Nanobody mutations against a Sagittula sensor kinase

The target was a sensory box sensor histidine kinase/response regulator from Sagittula, possibly just one domain of the full protein. The site took in stretches of helix, several strands and the neighbouring loops.

Target sequence: MPDKRVLIVDDNADLARLMAEICRVLGHDALVAQDLNSGLEALTAGPRVALTLVDVSLPGGRNGFDFVDQARAIQPDLVYALMSGLGSSAERPAHHEDTTVLQKPIPMDQLKAILGGLKKAP

Starting nanobody (VHH): QVQLQESGGGLVQAGGSLRLTCALSERLDGSARLGWFRQPPGKEREFVASLSESSGRTHYTDSVKGRFTISRDNAENTLYLQMNSLKTEDTAVYYCAAGYLFGPGSEEAYHYWGQGTQVTVSS

In silico complex, binder last:
């Protein structure tokens, strides 16, 4: 059984599936959603989502910051990061100045550290 | 692999002060979040304070607001927790932590952890 569930929200289906496969190889259940609405549905669809990784750019003129604003209303203790080809240089709303924006692609050592932390605290 | 090492713990009288130090073995990038957690005797580990590298914004658990200050020294790659007006309920093992996720009070946001330093506040 996977230890923790990861939600990946990215409209690039091939990249999202690759990230989900990496999560599964590293021992974590993973879900993929390709837009804001399906991502929000996934948060409520089963076991608690321990980590959400969401692309800054989403279909229909939507963005990952809007997604996490709405997701936090559903799961106030949401743990997340945004992803962007621009990384920490991505433009962001004023109320998100301390929100993490990771560089796409996420370096493997960084992804392993992130996923390793989901299993247990010391 | 980033390693974290706490120091500065010890025995202190109530009302006193301590400064905890956390040395990081290498520099984390500007996406990092740094934090302090504590485990009181017989209790679960709980959030104390966090600092966002990208914004400098800090968060504190309610019971330490106004008494504790999280800060860091980039030149020495060091995180601090200044603890003032200490109370007996502050007695705990204190852990520094670092991670790349947003979730300042959630242990799941942090993936590098120190081994802890004991703080004992006597009346």
């Amino acid at each position: 059984m996977p230890d923790k569930r990861v939600l990946i929200v990215d409209d690039n289906a091939d990249l999202a599936r690759l990230m989900a496969e990496i999560c599964r190889v590293l021992g974590h259940d993973a879900l993929v959603a390709q837009d804001l609405n399906s991502g929000l549905e996934a948060l409520t669809a089963g076991p608690r989502v321990a980590l959400t990784l969401v692309d800054v750019s989403l279909p229909g003129g939507r963005n990952g910051f809007d997604f996490v604003d709405q997701a936090r209303a559903i799961q106030p203790d949401l743990v997340y990061a945004l992803m962007s080809g621009l990384g920490s240089s991505a433009e962001r709303p004023a109320h998100h100045e301390d929100t993490t924006v990771l560089q796409k692609p996420i370096p493997m050592d960084q992804l392993k550290a992130i996923l390793g932390g989901l299993k247990k605290a010391p | 692999q980033v390693q974290l090492q706490e120091s500065g713990g010890g025995l202190v009288q109530a009302g006193g002060s301590l400064r905890l130090t956390c040395a990081l073995s290498e520099r984390l990038d500007g996406s990092a979040r740094l934090g302090w957690f504590r485990q009181p005797p017989g209790k679960e580990r709980e959030f104390v304070a966090s600092l966002s590298e990208s914004s400098g914004r800090t968060h504190y658990t309610d019971s330490v607001k106004g008494r504790f200050t999280i800060s860091r020294d980039n030149a020495e790659n060091t995180l601090y927790l200044q603890m003032n007006s200490l109370k007996t309920e502050d007695t705990a093992v204190y852990y520094c932590a670092a991670g790349y996720l947003f979730g300042p009070g959630s242990e799941e946001a942090y993936h590098y952890w120190g081994q802890g330093t004991q703080v004992t506040v006597s009346s």

Numbering runs sequentially along each chain, with no antibody scheme applied. All structures, and all verdicts on whether a mutation helped, hurt or left binding alone, came from computation rather than measurement. Mutations were always in the nanobody, and each round was built on and compared with the reference, meaning the best design up to that point.

1. Arginine 33 to phenylalanine (CDR1) and leucine 101 to isoleucine (CDR3) made the modelled interface deteriorate. Arg33 had formed a salt bridge with target Asp98 and a hydrogen bond to its backbone, whereas phenylalanine could only rest against it. Ile101 kept the leucine's contacts with target Leu51, Val79 and Ile114 and added Tyr80. CDR2 picked up polar contacts to Asp98, while binder Tyr100 lost touch with Ile114. Removing a charged partner for the aspartate was a plausible cause, but the two mutations were not separated, and neither was kept.

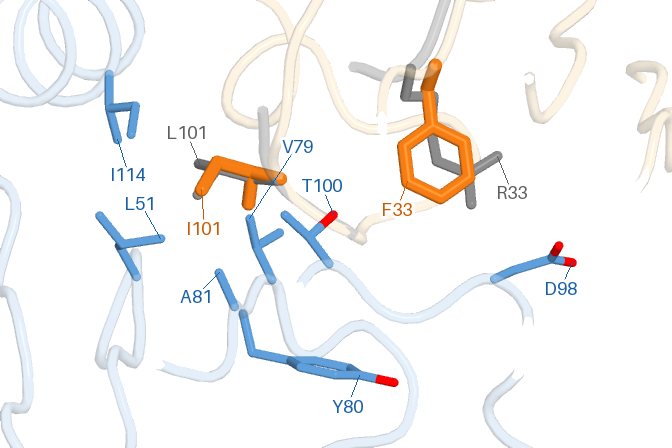
Leucine 101 to isoleucine and arginine 33 to phenylalanine near target Leu51, Val79, Asp98 and Ile114, with old side chains gray, new ones orange and target residues blue. These views use one predicted model apiece and draw its polar contacts as dashes; some don't hold up in repeat predictions, and the text doesn't count them.

2. With leucine 101 to tyrosine alone, the modelled interface deteriorated sharply. No reliable binding pose emerged, so there were no new contacts to inspect. The leucine had sat against target Leu51, Val79 and Ile114, and a larger ring with a hydroxyl probably suited that aliphatic patch poorly. Leucine stayed.

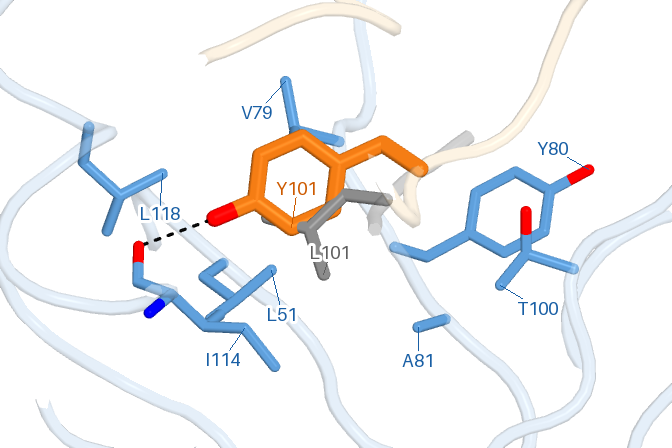
Leucine 101 to tyrosine, with target Leu51, Val79, Tyr80 and Ile114.

3. Serine 55 to histidine (CDR2), phenylalanine 102 to arginine and tyrosine 110 to phenylalanine (both CDR3) left the modelled interface about level. Ser55 had touched target Glu97 and Asp98; histidine touched Glu97 and hydrogen bonded to its backbone. Arg102 preserved the phenylalanine's backbone pairing with target Tyr80 and its packing on Tyr80 and Asp98, adding a bond to the Asp98 backbone. Position 110 went from grazing target Gly117 to no stable contact. Binder Arg57 gained a salt bridge to Asp98 as Arg33 lost one, so the changes may have balanced out. The reference stood.

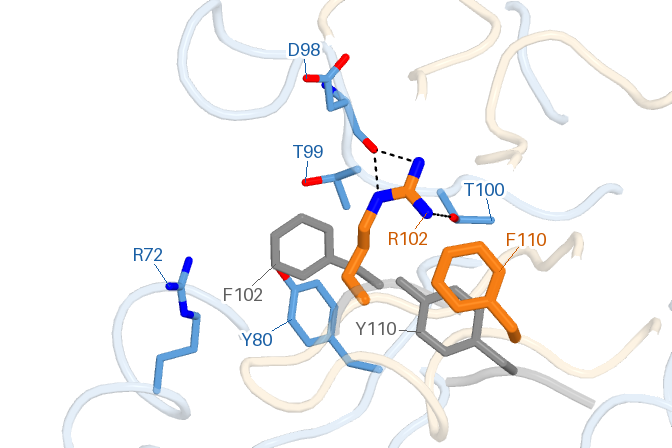
Phenylalanine 102 to arginine and tyrosine 110 to phenylalanine, with target Arg72, Tyr80 and Asp98.

4. The modelled interface deteriorated badly after histidine 59 to methionine (CDR2), phenylalanine 102 to leucine and histidine 111 to isoleucine (both CDR3). The complex could not be placed with confidence. Previously, His59 had brushed target Asp98, Phe102 had lain against Tyr80 and Asp98, and His111 against Ala113 and Ile114. Three rings went at once, so no single mutation could be blamed, and all were dropped.

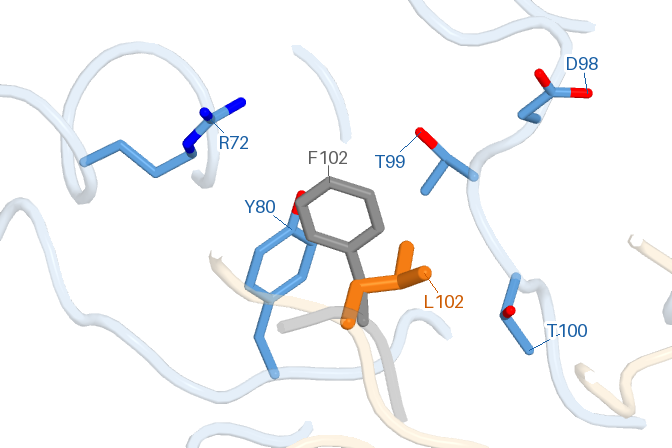
Phenylalanine 102 to leucine, with target Tyr80, Asp98 and Thr99.

5. Serine 52 to glycine and serine 55 to proline in CDR2, together with leucine 101 to tyrosine, caused a large deterioration of the modelled interface. Again there was no dependable pose. Both serines had been near target Asp98, and glycine and proline can alter a loop's shape. However, tyrosine on the Leu51, Val79 and Ile114 patch had been just as damaging in category by itself, so little could be concluded about the serines. Nothing was retained.

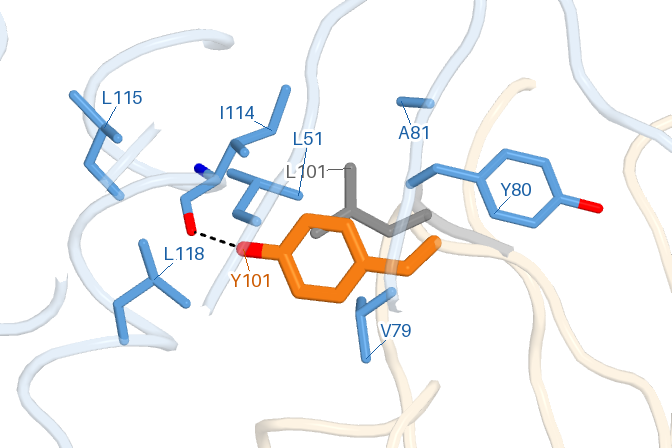
Leucine 101 to tyrosine beside target Leu51, Val79, Ile114 and Leu118.

6. Tyrosine 100 to glycine and serine 106 to threonine, both in CDR3, left the modelled interface much worse. The pose became uncertain. Tyr100 had covered target Gln110 and Ile114, while Ser106 had only skimmed Asp77 and Val79. Glycine removes a side chain entirely and loosens the backbone, making it the likelier culprit, although it was not tested alone. The reference was unchanged.

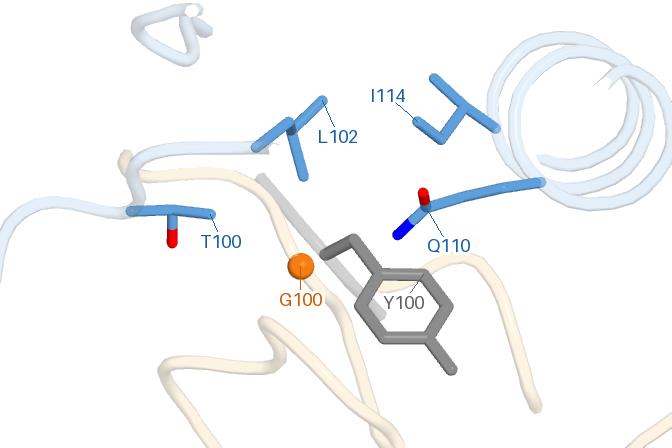
Tyrosine 100 to glycine, with target Leu102, Gln110 and Ile114.

7. The modelled interface held roughly steady with glycine 30 to serine (CDR1), leucine 101 to valine and glycine 103 to arginine (both CDR3). Val101 reached the same three target residues as leucine, suggesting that a smaller aliphatic group could serve there. Arg103 lay against target Asp77 and Val79, where glycine had just grazed Leu78, and Ser30 came lightly up to target Ser88. Against those additions, binder Arg33 lost its salt bridge and Ser55 its packing on Glu97 and Asp98. The set was not adopted.

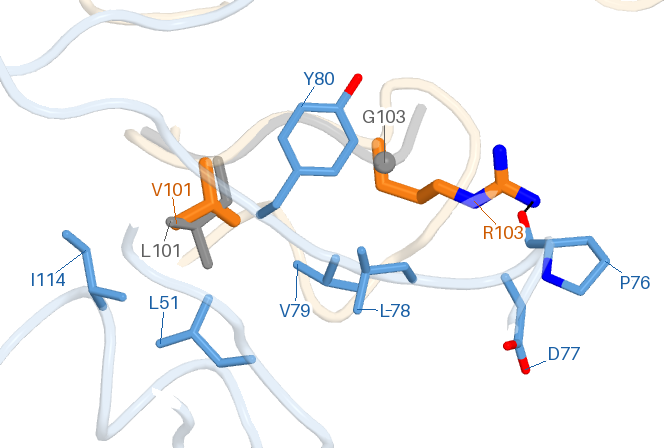
Leucine 101 to valine and glycine 103 to arginine, with target Leu51, Asp77, Val79 and Ile114.

8. Glutamate 108 to leucine, in CDR3, improved the modelled interface. The glutamate had formed salt bridges with target Lys4 and Arg48. Leucine gave those up and settled against target Val79 and Leu118, while binder Ser55 switched from packing on Asp98 to hydrogen bonding with it. Exposed salt bridges often contribute little because water competes for the charges, so extending the nonpolar contact beside binder Leu101 was probably worth more. This became the reference.

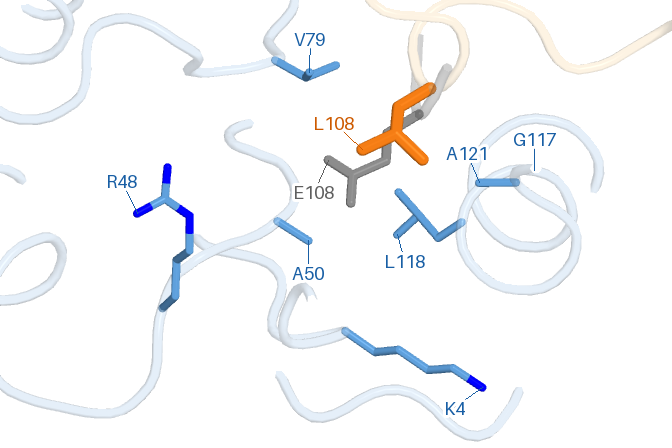
Glutamate 108 to leucine, with target Lys4, Arg48, Val79 and Leu118.

9. Serine 31 to aspartate (CDR1), serine 55 to asparagine and arginine 57 to lysine (both CDR2) made no appreciable difference to the modelled interface. Ser31 had only skirted the target strand around Val101. Aspartate bonded to that residue's backbone, touched target Ser88 and Thr100, and formed a salt bridge with Arg92. Asn55 traded the serine's hydrogen bond to Asp98 for one to the Glu97 backbone, and Lys57 reproduced the arginine's salt bridge with Glu97. The extra polar contacts may only have repaid the cost of shedding water. None was kept.

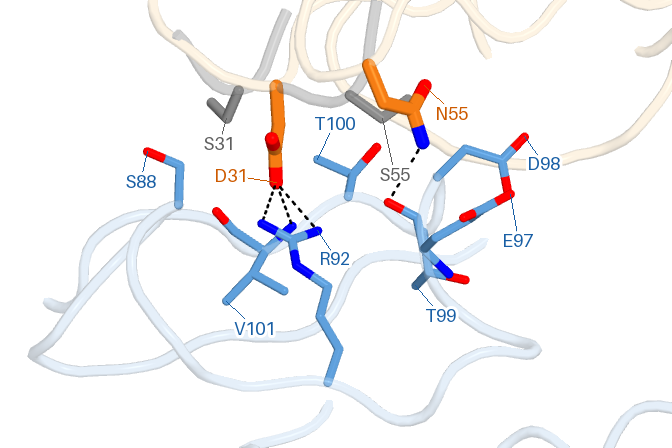
Serine 31 to aspartate and serine 55 to asparagine, with target Ser88, Arg92, Glu97, Asp98 and Val101.

10. A steep deterioration of the modelled interface followed serine 52 to methionine (CDR2), leucine 108 to phenylalanine and tyrosine 112 to proline (both CDR3). Phe108 left target Val79 and Leu118 for Ala121 and Pro122, at the end of the chain. Pro112 lost the tyrosine's contact with target Ala113, and neighbouring His111 came off Ile114. Met52 pressed on target Asp98, which serine had hardly reached, and binder Ser55 lost its bond there. An ill-fitting ring or a loop distorted by proline could each have contributed. The reference remained.

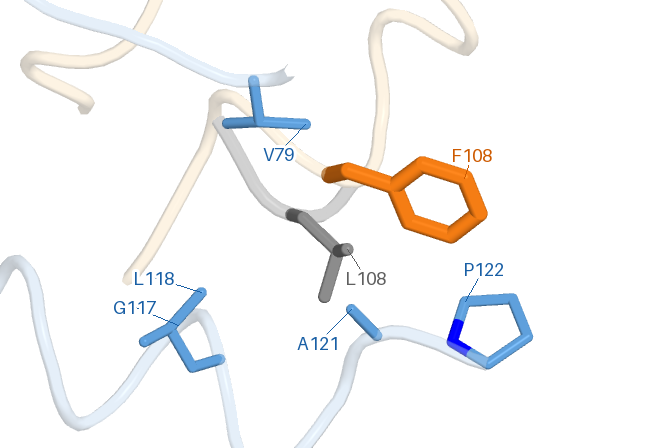
Leucine 108 to phenylalanine, with target Val79, Leu118, Ala121 and Pro122.

11. Leucine 101 to tyrosine, paired with serine 106 to aspartate, made the modelled interface deteriorate markedly. This time tyrosine was placed, touching target Leu51, Val79 and Ile114 just as leucine had, and Asp106 lost only a faint contact with Val79. The contacts did not explain so large a drop. Still, all three designs carrying Tyr101 had fared very poorly, consistent with a poor fit for the ring. Both mutations were discarded.

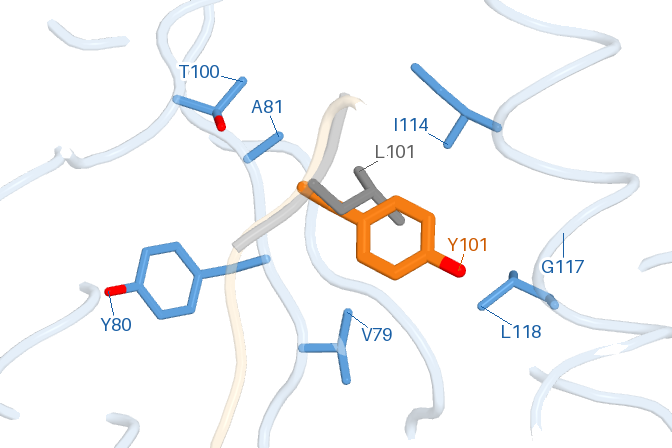
Leucine 101 to tyrosine among target Val79, Tyr80, Ile114 and Leu118.

12. The modelled interface improved with three CDR3 mutations: tyrosine 100 to leucine, phenylalanine 102 to tyrosine and tyrosine 112 to phenylalanine. Leu100 kept target Gln110 and Ile114 but no longer reached target Leu102. Tyr102 retained the backbone pairing with Tyr80 and the packing on Tyr80 and Asp98, exchanged a contact with Thr99 for one with Arg72, and made a backbone hydrogen bond to target Thr100. Phe112 sat on Ala113 as before. The polar ring tip may have suited the charged surroundings of position 102, but the gain belonged to the set, and all three entered the reference.

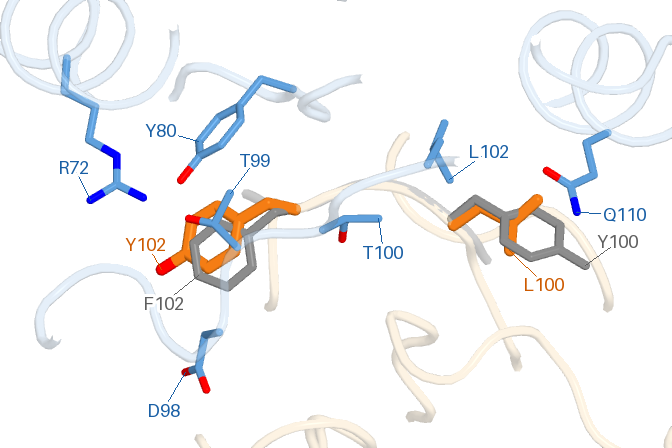
Phenylalanine 102 to tyrosine and tyrosine 100 to leucine, with target Arg72, Tyr80, Asp98 and Gln110.

13. Arginine 57 to valine and phenylalanine 112 to leucine brought an improvement in the modelled interface. Valine replaced salt bridges to target Glu97 and Asp98 with simple packing on both, and binder His59 gained a hydrogen bond to Asp98. Leu112 no longer held target Ala113, and binder Ser31 and Ser54 lost hydrogen bonds. A shorter side chain at 57 might have let His59 approach, but the contacts offered no clear explanation. Both mutations were carried forward.

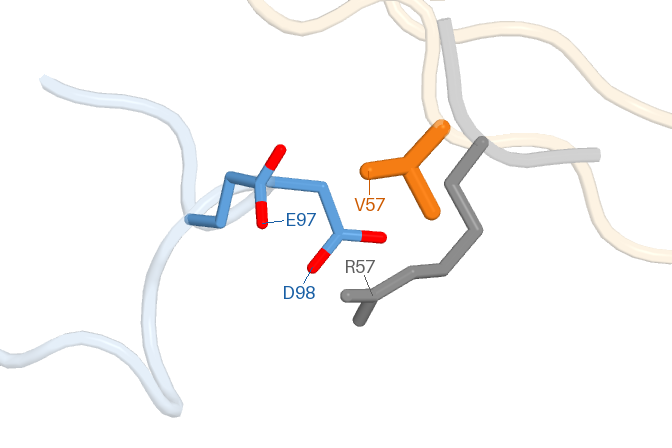
Arginine 57 to valine, with target Glu97 and Asp98.

14. On changing tyrosine 102 to methionine, the modelled interface deteriorated. Methionine kept the backbone pairing and packing with target Tyr80, but shifted from Arg72 and Asp98 to Thr99 and Thr100. CDR2 rearranged too: Ser52 and Ser55 bonded to Asp98, His59 stopped doing so, and Ser55 and Val57 left Glu97. Contact with Asp98 may have mattered, since phenylalanine, arginine and tyrosine at 102 had all made it. Tyrosine stayed.

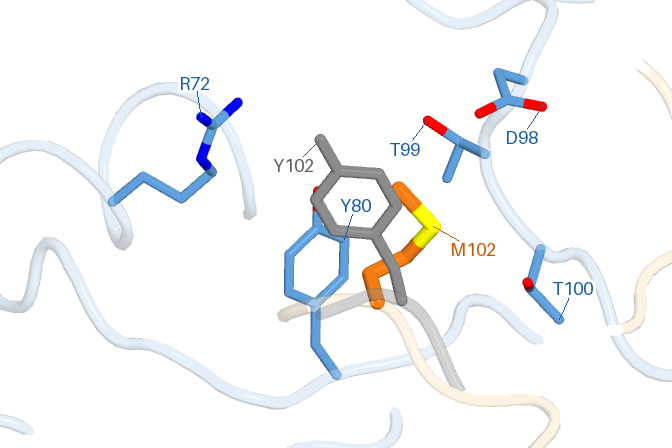
Tyrosine 102 to methionine, with target Arg72, Tyr80, Asp98, Thr99 and Thr100.

15. Glycine 30 to serine, by itself, left the modelled interface essentially unchanged. Glycine had made no lasting contact and serine merely grazed target Ser88, as expected for a position on the rim. It was not taken up.

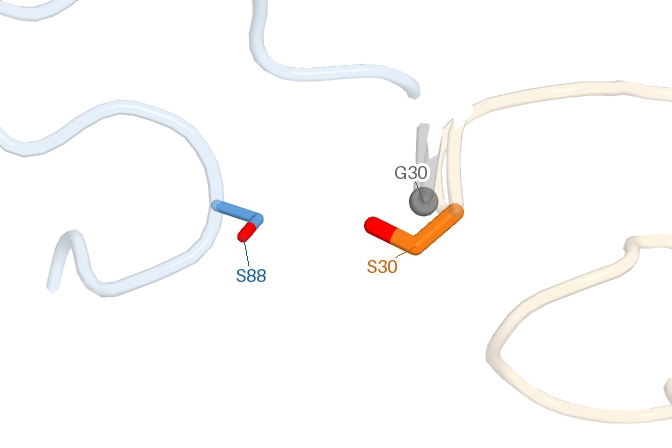
Glycine 30 to serine, with target Ser88.

16. The modelled interface neither improved nor deteriorated noticeably with leucine 100 to isoleucine. Isoleucine kept target Gln110 and Ile114, added target Leu102, and made a backbone hydrogen bond to target Thr100. The two similarly sized hydrophobic side chains apparently did the same job, and leucine was retained.

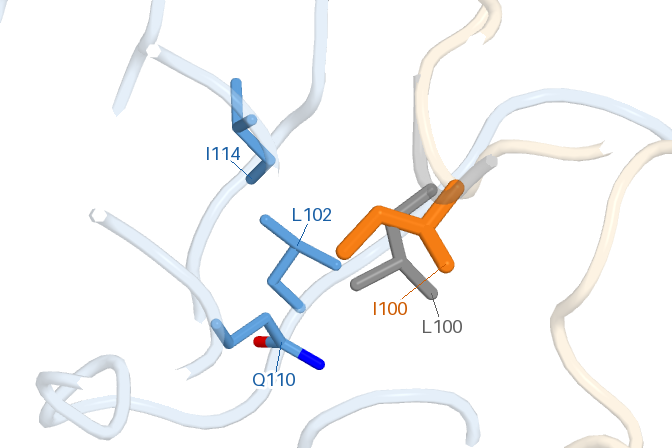
Leucine 100 to isoleucine, with target Leu102, Gln110 and Ile114.

The best design overall came from round 13. It differed from the start by Val57, Leu100, Tyr102, Leu108 and Leu112, and its confidently modelled interface was predicted to be far better.

Final nanobody: QVQLQESGGGLVQAGGSLRLTCALSERLDGSARLGWFRQPPGKEREFVASLSESSGVTHYTDSVKGRFTISRDNAENTLYLQMNSLKTEDTAVYYCAAGLLYGPGSELAYHLWGQGTQVTVSS

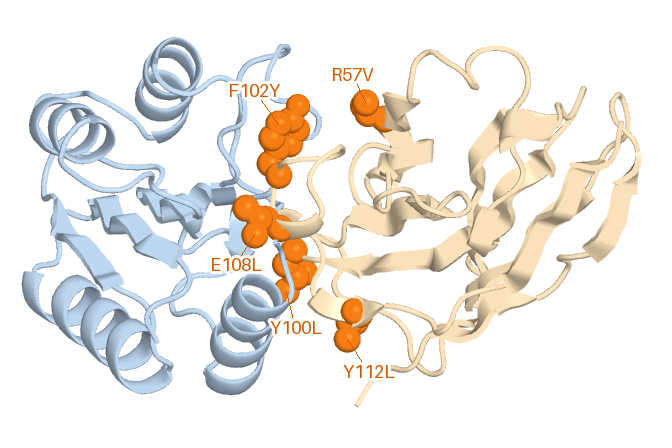
The whole final complex, with the target pale blue, the binder pale orange and side chains that differ from the start as orange spheres.

The predictions favored a CDR3 that laid aliphatic side chains across the target's hydrophobic surface: leucine at 101 on Leu51, Val79 and Ile114, leucine at 108 on Val79 and Leu118, and leucine or isoleucine at 100 on Gln110 and Ile114. At 102 they favored tyrosine, pairing its backbone with target Tyr80 while reaching Arg72 and Asp98. Around target Asp98, the best design used Arg33 and His59 as polar partners, with small residues at 55 and 57 also covering Glu97. Salt bridges from 57 and 108 proved dispensable in the models.

The clearest things to avoid were tyrosine at 101, methionine at 102 and a return to glutamate at 108. Glycine at 100, phenylalanine at 33 or 108, and proline at 112 also looked risky, though each was tried only alongside other mutations.